# Fitting a helical minibinder to an aromatic surface on a lytic transglycosylase

This site, on a lytic transglycosylase domain-containing protein from the Burkholderia cepacia complex, posed a mixed chemical problem. Aromatic and aliphatic side chains lay among charged ones, so a binder had to cover greasy surface without leaving charges buried and unpaired. All structures and binding effects below came from model predictions, and experiments might show something different.

Target sequence: MWIRFLSVWLTATFLVVQPRAALADCFDDAASFHHVNPVILRAIAIVESGGKTDATNRNSNGSVDYGMMQINSIHLPSLARYGIGKADLYNGCKSVYLGAWILRRSIDRYGNTWEAVGTYNSSTPVYRDRYAAKIKAMVNRLLTQGNGDQK

Starting minibinder, 63 residues: MEKEKMHELQFLAIALYFLMKDSGMEEEGKEKVKEIRELAEKEGVFAAIEKVLKEIEKVRKAQ

In silico complex, binder last:
């Protein structure tokens, strides 16, 4: 009787191992693909949504930000051409890839600068610079917390 | 503009990866994205766009 319960639970445990490691791989993979800093991507995820995949926020201009990386609804028409819909924006790993693409476009336009990072959130100087400061502070916090792991 | 075409290629590569991941081919999808990036470096962005569009079509036909 007790042996049956142990068998079932061991099998299920193997299938669910390490969803956290898979998400960490996505930050590194997306950063590598787009040639962006993975710590900046992690900082954006925390500042935008606290790392929560189900975040939804309306902007004053009527657009909506979706998911962990707060991908703006302006991208939905382009994504739809390839069968990628709003539901995909709530997938954590997919959100990271799209966020990295947005960041790369900003870097290509403005250079590898904190100004470019700020444009992830806004092109308006006061909001851009405020956002860049928030991301810089979060990057600093992540590097300080993980120095033993990153060195 | 080559920079605009590079951004289009990157977007298409994301689309291919998502389609392959949803089809249970995530590791193969990562490898395809790497091959596309290498092709762009070796033969240029237009050759890589052609390749990625063919791969997207293959995955869609298999679904």
């Amino acid at each position: 009787m007790w042996i049956r319960f142990l068998s079932v639970w061991l099998t299920a445990t193997f299938l669910v191992v390490q969803p956290r490691a898979a998400l960490a791989d996505c930050f590194d993979d997306a950063a590598s693909f787009h040639h962006v800093n993975p710590v900046i991507l992690r900082a954006i995820a925390i500042v935008e949504s606290g790392g929560k995949t189900d975040a939804t926020n309306r902007n004053s201009n009527g657009s909506v930000d979706y998911g962990m990386m707060q991908i703006n609804s302006i991208h939905l028409p382009s994504l739809a051409r390839y069968g990628i819909g709003k539901a995909d924006l709530y997938n954590g790993c997919k959100s990271v890839y799209l966020g990295a693409w947005i960041l790369r476009r900003s870097i290509d336009r403005y250079g590898n600068t904190w100004e470019a990072v700020g444009t992830y959130n806004s092109s308006t100087p006061v909001y851009r610079d405020r956002y860049a400061a928030k991301i810089k502070a979060m990057v600093n916090r992540l590097l300080t917390q993980g120095n033993g792991d990153q060195k | 503009m080559e920079k605009e075409k590079m951004h289009e290629l990157q977007f298409l590569a994301i689309a291919l990866y998502f389609l392959m991941k949803d089809s249970g081919m995530e590791e193969e999808g990562k490898e395809k994205v790497k091959e596309i990036r290498e092709l762009a470096e070796k033969e240029g962005v237009f050759a890589a766009i052609e390749k990625v569009l063919k791969e997207i079509e293959k995955v869609r036909k298999a679904q």

The binder's first helix supplied most of the starting interface, with Phe11, Ile14 and Phe18 lying against a target surface that included Tyr82, Tyr97, Leu98 and Trp101. Each variant was compared with the working design, meaning the best sequence up to that point.

## 1. Leu12Pro and Ala15Ile

Leu12Pro and Ala15Ile together were predicted to weaken binding and were not kept. Both original residues sat in helix 1 against target Tyr82, and the variant could not be placed reliably on the target. Proline lacks the amide hydrogen that a helix uses for backbone hydrogen bonding, making it a plausible culprit, but the pair did not separate the two effects.

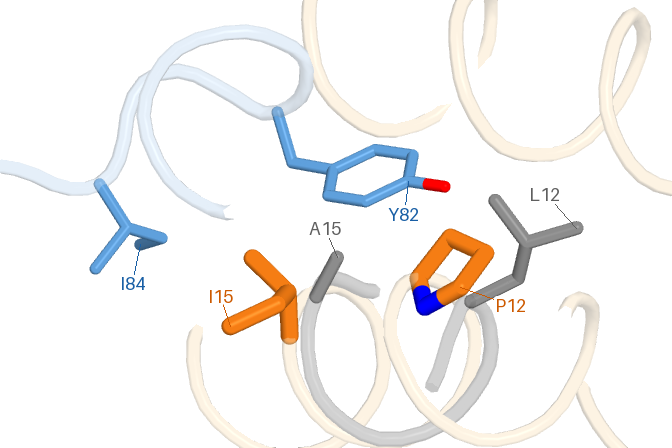
Leu12Pro and Ala15Ile beside target Tyr82 and Ile84, with old side chains gray, new ones orange and target residues blue. In every panel, a dashed line is a polar contact in that particular model; the description keeps to bonds found in a majority of the models.

## 2. Leu12Pro

Leu12Pro alone was also predicted to weaken binding, so leucine stayed. No dependable binding geometry emerged, but proline was evidently enough to do harm. It probably disturbed helix 1 while removing the leucine's contact with target Tyr82.

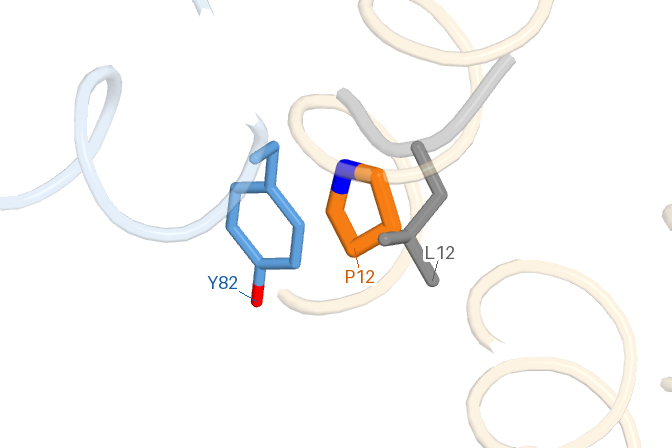
Leu12Pro next to target Tyr82.

## 3. Tyr17Ile and Asp22Tyr

Combining Tyr17Ile with Asp22Tyr was predicted to destabilize the complex, and both were dropped. In helix 1, Tyr17 had rested on target Tyr97, while Asp22 had formed a salt bridge with target Lys94. The new contacts were uncertain. Losing the aromatic packing, the charge pair or both could have accounted for the result.

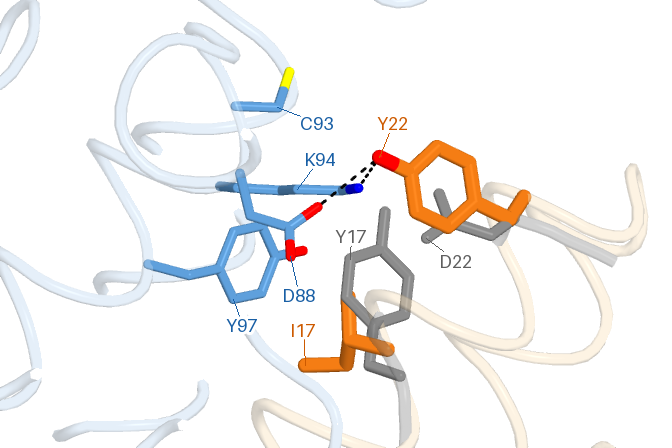
Tyr17Ile and Asp22Tyr with target Asp88, Cys93, Lys94 and Tyr97.

## 4. Phe18Gln and Arg60Ile

The design carrying Phe18Gln and Arg60Ile was predicted to bind far more weakly and was set aside. Binder Phe18 had nestled among target Ile84, Lys94, Tyr97 and Leu98, whereas Arg60, in helix 3, had only grazed target Arg81, Tyr82 and Gly83. A polar amide would be a poor replacement for a ring in such greasy surroundings, but with two changes and no trustworthy structure, the blame could not be assigned.

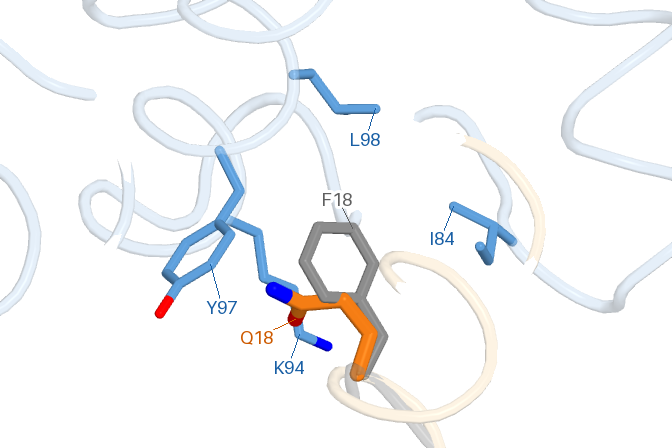
Phe18Gln, overlaid on the working design's pose, among target Ile84, Lys94, Tyr97 and Leu98.

## 5. Lys21Tyr

Lys21Tyr was predicted to leave binding about the same and was not carried forward. The lysine, late in helix 1, had hardly reached target Asn91. Tyrosine hydrogen-bonded to that residue and lay against both it and target Lys94, but binder Phe18 lost its contact with target Tyr97. The gain and the loss may have cancelled.

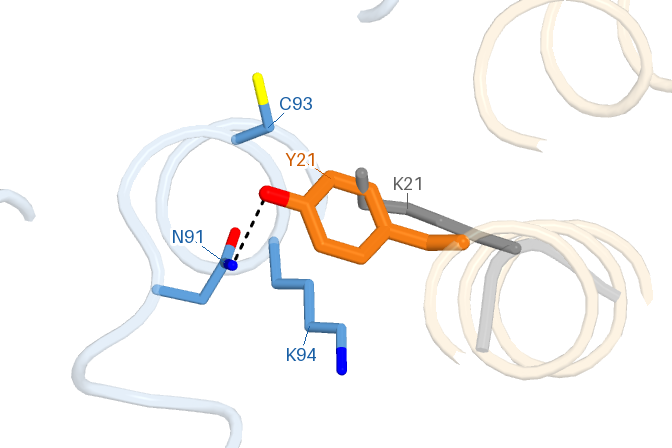
Lys21Tyr near target Asn91, Cys93 and Lys94.

## 6. Ile14Arg and Phe18Tyr

Ile14Arg with Phe18Tyr was predicted to destabilize the complex greatly, and neither was retained. Binder Ile14 had been surrounded by target His34, Tyr97, Leu98 and Trp101, with Phe18 on the adjoining patch one helical turn away. The variant's placement was unreliable. Burying arginine's charge there would probably be costly, although tyrosine's added hydroxyl could also have contributed.

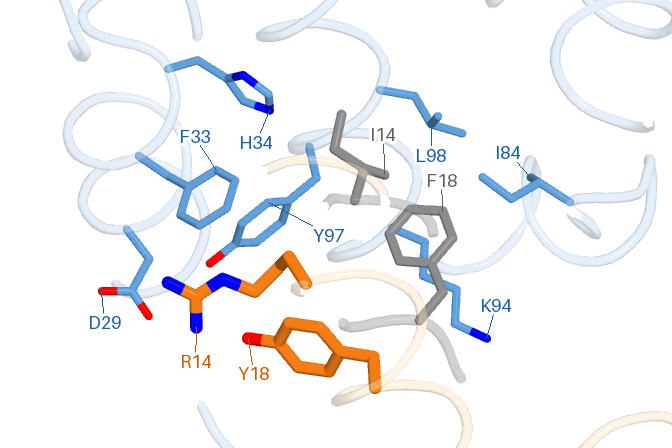
Ile14Arg and Phe18Tyr with target Asp29, Phe33, His34, Ile84, Lys94, Tyr97 and Leu98.

## 7. His7Asn

With His7Asn, predicted binding was essentially unchanged, so histidine remained. Early in helix 1, His7 had made a backbone hydrogen bond with target Trp101, leaned on target Arg105 and Asp108, and hydrogen-bonded to that aspartate. Asparagine made only a hydrogen bond to Trp101, while binder Lys30 gained packing against target Asp29. Either that compensated or the histidine's extra contacts were worth little.

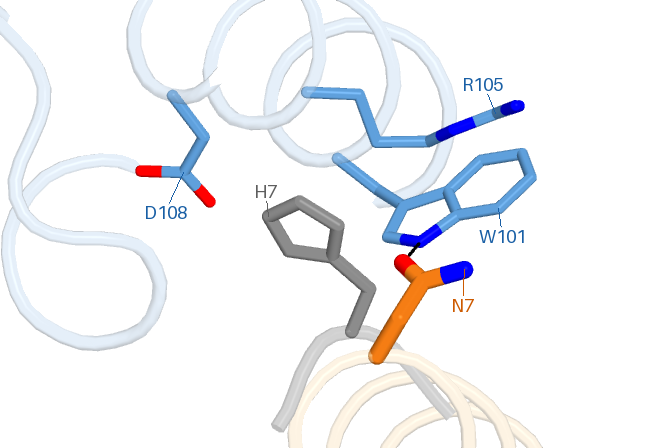
His7Asn beside target Trp101, Arg105 and Asp108.

## 8. Ala13Thr and Asp22Glu

Ala13Thr plus Asp22Glu was predicted to weaken binding, and the pair was discarded. Binder Ala13 had touched target Phe33, and Asp22 had paired with target Lys94 while lying near the like charge of target Asp88. Threonine's branched side chain might have crowded the ring, or the longer glutamate might have misplaced the charge. Without a credible bound structure, neither idea could be checked.

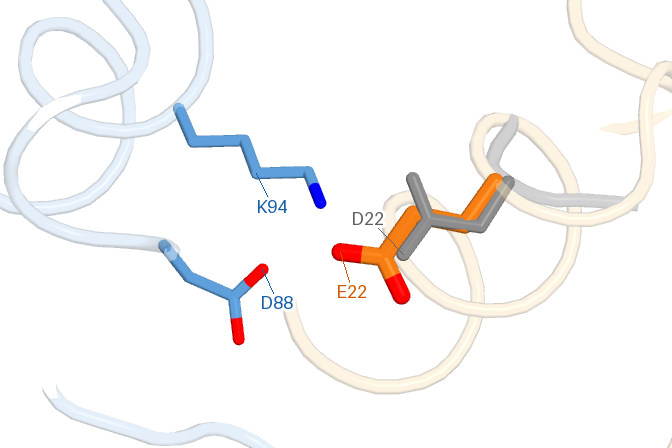
Asp22Glu, superimposed on the working design's pose, with target Asp88 and Lys94.

## 9. His7Leu and Arg60Glu

The variant with His7Leu and Arg60Glu was predicted to bind more weakly and was not adopted. Its contacts could not be established. Leucine has no polar group to replace histidine's hydrogen bond to target Asp108, and glutamate reversed the charge where helix 3 brushed target Arg81, Tyr82 and Gly83. Either could have mattered.

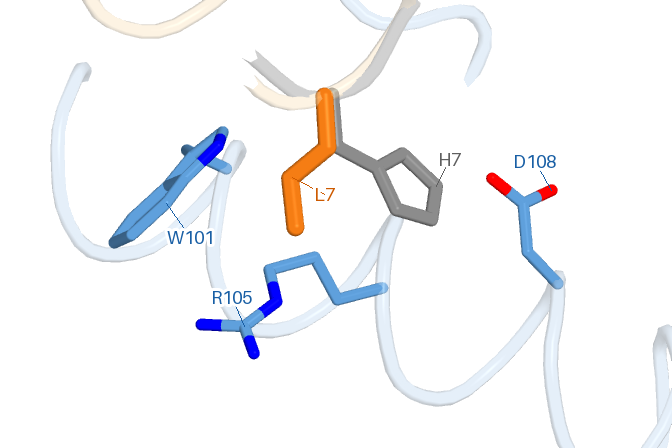
His7Leu, laid onto the working design's pose, near target Trp101, Arg105 and Asp108.

## 10. Arg60Val

Arg60Val was predicted to destabilize the complex, so arginine was retained. Its marginal contact with target Arg81, Tyr82 and Gly83 did not explain this, and the variant had no well-defined placement. Valine's low helix propensity or shorter reach may have played a part. The result also cautioned against treating position 60 as a bystander in designs 4 and 9.

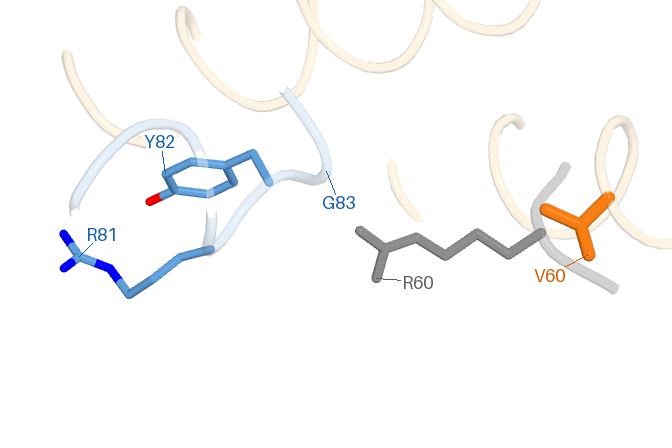
Arg60Val by target Arg81, Tyr82 and Gly83.

## 11. Asp22Tyr

On its own, Asp22Tyr was predicted to weaken binding severely and was rejected. The bound arrangement was unresolved, but tyrosine could not have kept the salt bridge to target Lys94. That loss, or the ring's bulk, apparently outweighed any relief of repulsion from target Asp88. The contacts did not reveal why the penalty had been smaller alongside Tyr17Ile in design 3.

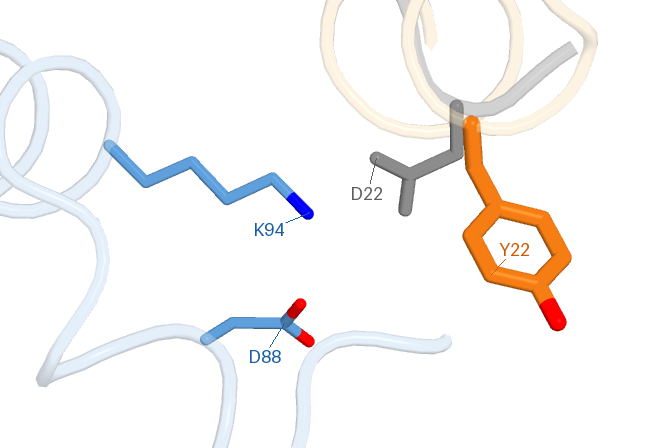
Asp22Tyr with target Asp88 and Lys94.

## 12. Lys3Ile and Ile14Met

Lys3Ile and Ile14Met together were predicted to strengthen binding greatly, and this variant became the working design. At the start of helix 1, Ile3 settled against target Asp108, which the lysine had scarcely reached. Met14 kept the isoleucine's contacts with target His34, Tyr97, Leu98 and Trp101 and extended to target Phe33.

Some packing disappeared elsewhere: binder Ala13 with target Phe33, binder Ala15 with target Tyr82, and binder Phe18 with target Leu98. Methionine is longer and more flexible than isoleucine, and its sulfur interacts well with aromatic rings, so it plausibly fitted this pocket better. Neither substitution was tested alone, however, so the credit belonged to the pair.

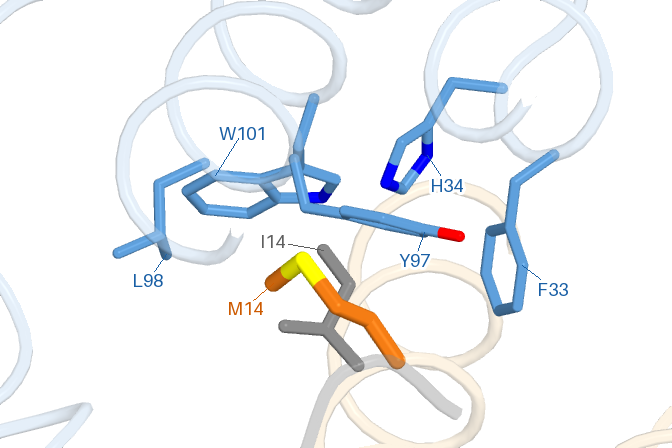
Ile14Met among target Phe33, His34, Tyr97, Leu98 and Trp101.

## 13. Gln10Glu

Adding Gln10Glu was predicted to stabilize the complex, and it was carried forward. In the working design, this helix 1 glutamine had only skimmed target Phe33, His34, Trp101 and Arg104. Glutamate skimmed the first three, and binder Arg37 stopped packing against Phe33, so direct contacts offered no explanation. Longer-range attraction to the target's nearby arginines was one possibility.

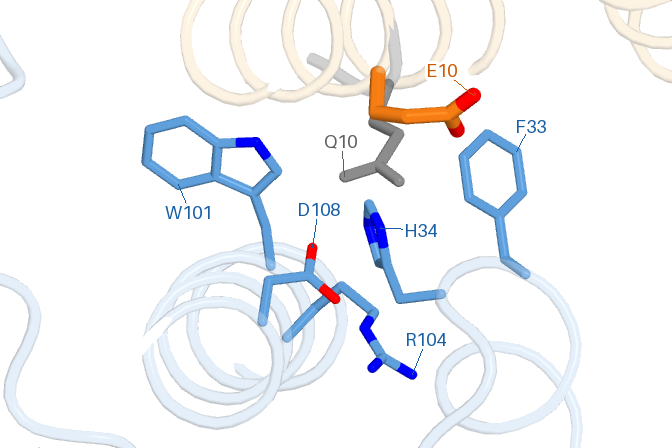
Gln10Glu near target Phe33, His34, Trp101, Arg104 and Asp108.

## 14. Arg37Leu

The Arg37Leu design was predicted to bind much more weakly, and arginine stayed. From helix 2, Arg37 had hydrogen-bonded to the backbone of target Phe33, whereas leucine made no persistent contact with the target. A shorter side chain without a hydrogen bond donor could not supply that link, which likely helped hold the second helix against the site.

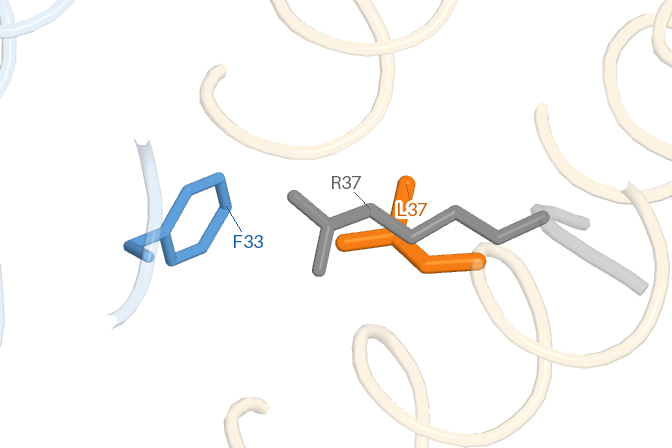
Arg37Leu beside target Phe33.

## 15. Ala15Ile

With Ala15Ile, the binder was predicted to bind more tightly, and the substitution joined the working design. Alanine had made only glancing contact with target Tyr82 and Ile84, while isoleucine packed against both, presumably filling spare hydrophobic space. This supported the suspicion that proline had caused the trouble in design 1, although the surrounding sequence had changed since then.

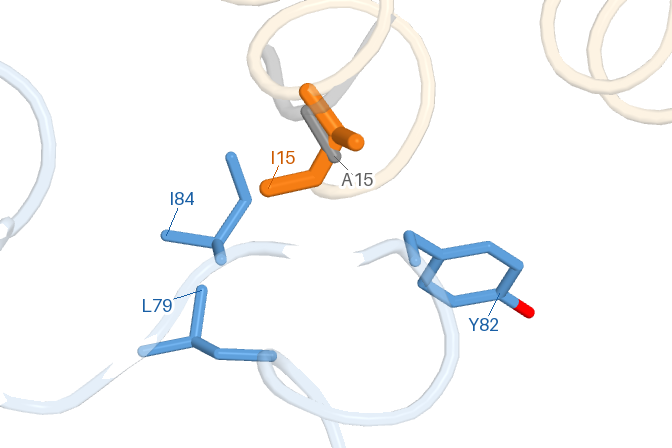
Ala15Ile with target Leu79, Tyr82 and Ile84.

## 16. His7Trp

His7Trp was predicted to make little difference to binding and was not kept. Tryptophan preserved histidine's interactions with target Trp101, Arg105 and Asp108 and also reached target Arg109. Extra contact with a flexible, charged side chain at the rim may have offered little net benefit.

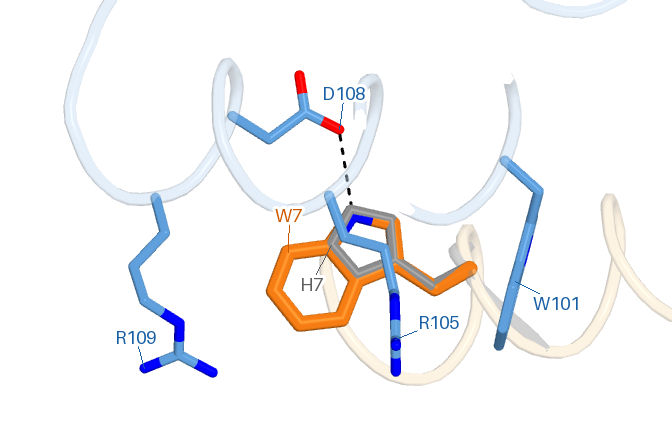
His7Trp alongside target Trp101, Arg105, Asp108 and Arg109.

## 17. His7Gln

His7Gln left the predicted stability of the complex about level, and histidine again remained. Glutamine kept the backbone hydrogen bond with target Trp101 and the packing against target Arg105, but both it and binder Ile3 lost contact with target Asp108. As with asparagine, this suggested that engaging Asp108 was dispensable.

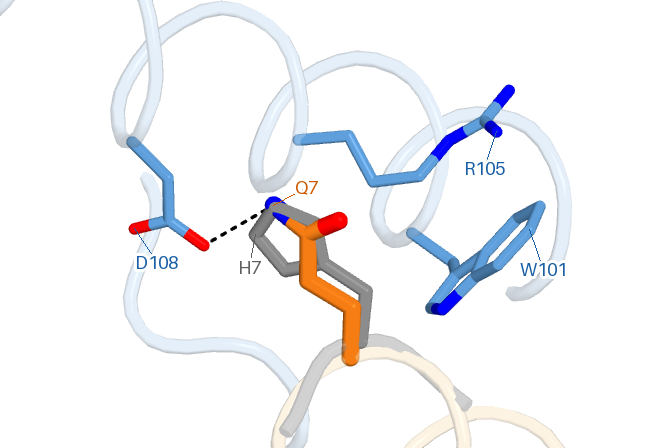
His7Gln next to target Trp101, Arg105 and Asp108.

## What this target wants from a binder

The best overall was design 15, which carried Lys3Ile, Gln10Glu, Ile14Met and Ala15Ile and was predicted to bind far more tightly than the start.

Final sequence: MEIEKMHELEFLAMILYFLMKDSGMEEEGKEKVKEIRELAEKEGVFAAIEKVLKEIEKVRKAQ

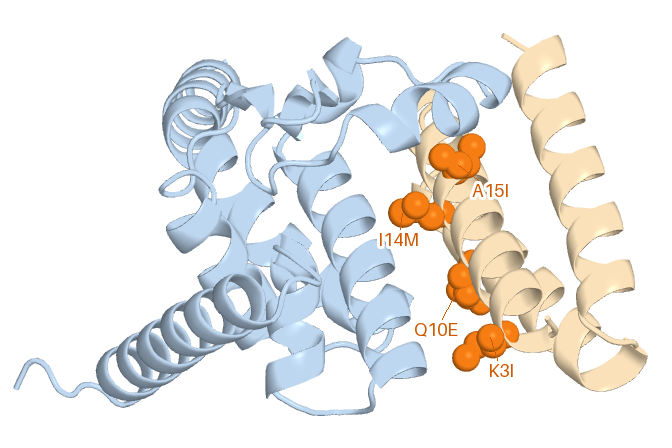
The final complex, with the target pale blue, the binder pale orange and the side chains changed by Lys3Ile, Gln10Glu, Ile14Met and Ala15Ile as orange spheres.

The predictions favored an unbroken first helix with a hydrophobic face. Binder Phe11 covered target Ser78, Leu79 and Trp101, while Leu12 and Ile15 met target Tyr82, with isoleucine preferred over alanine at 15. Met14, favored together with Ile3, occupied the aromatic pocket, and Tyr17 and Phe18 continued the packing around target Tyr97.

Around that face, the predictions favored particular charged residues on the binder: glutamate at 10, Asp22 opposite target Lys94, and Arg37 and Arg60, which in the final complex hydrogen-bonded to the backbones of target Phe33 and Arg81, respectively. Binder Val33 added nonpolar contact with target Phe33, as did Leu53 and Ile56 with target Tyr82. Position 7 accepted histidine, asparagine, glutamine or tryptophan, all capable of hydrogen bonding, and larger rings at 7 or 21 brought no clear gain.

The computed results argued against proline at 12 and against swapping the charged residues at 22, 37 and 60 for the hydrophobic or aromatic ones tried. More tentatively, since the evidence came from paired substitutions, they also argued against putting charge or polarity at 14 and 18.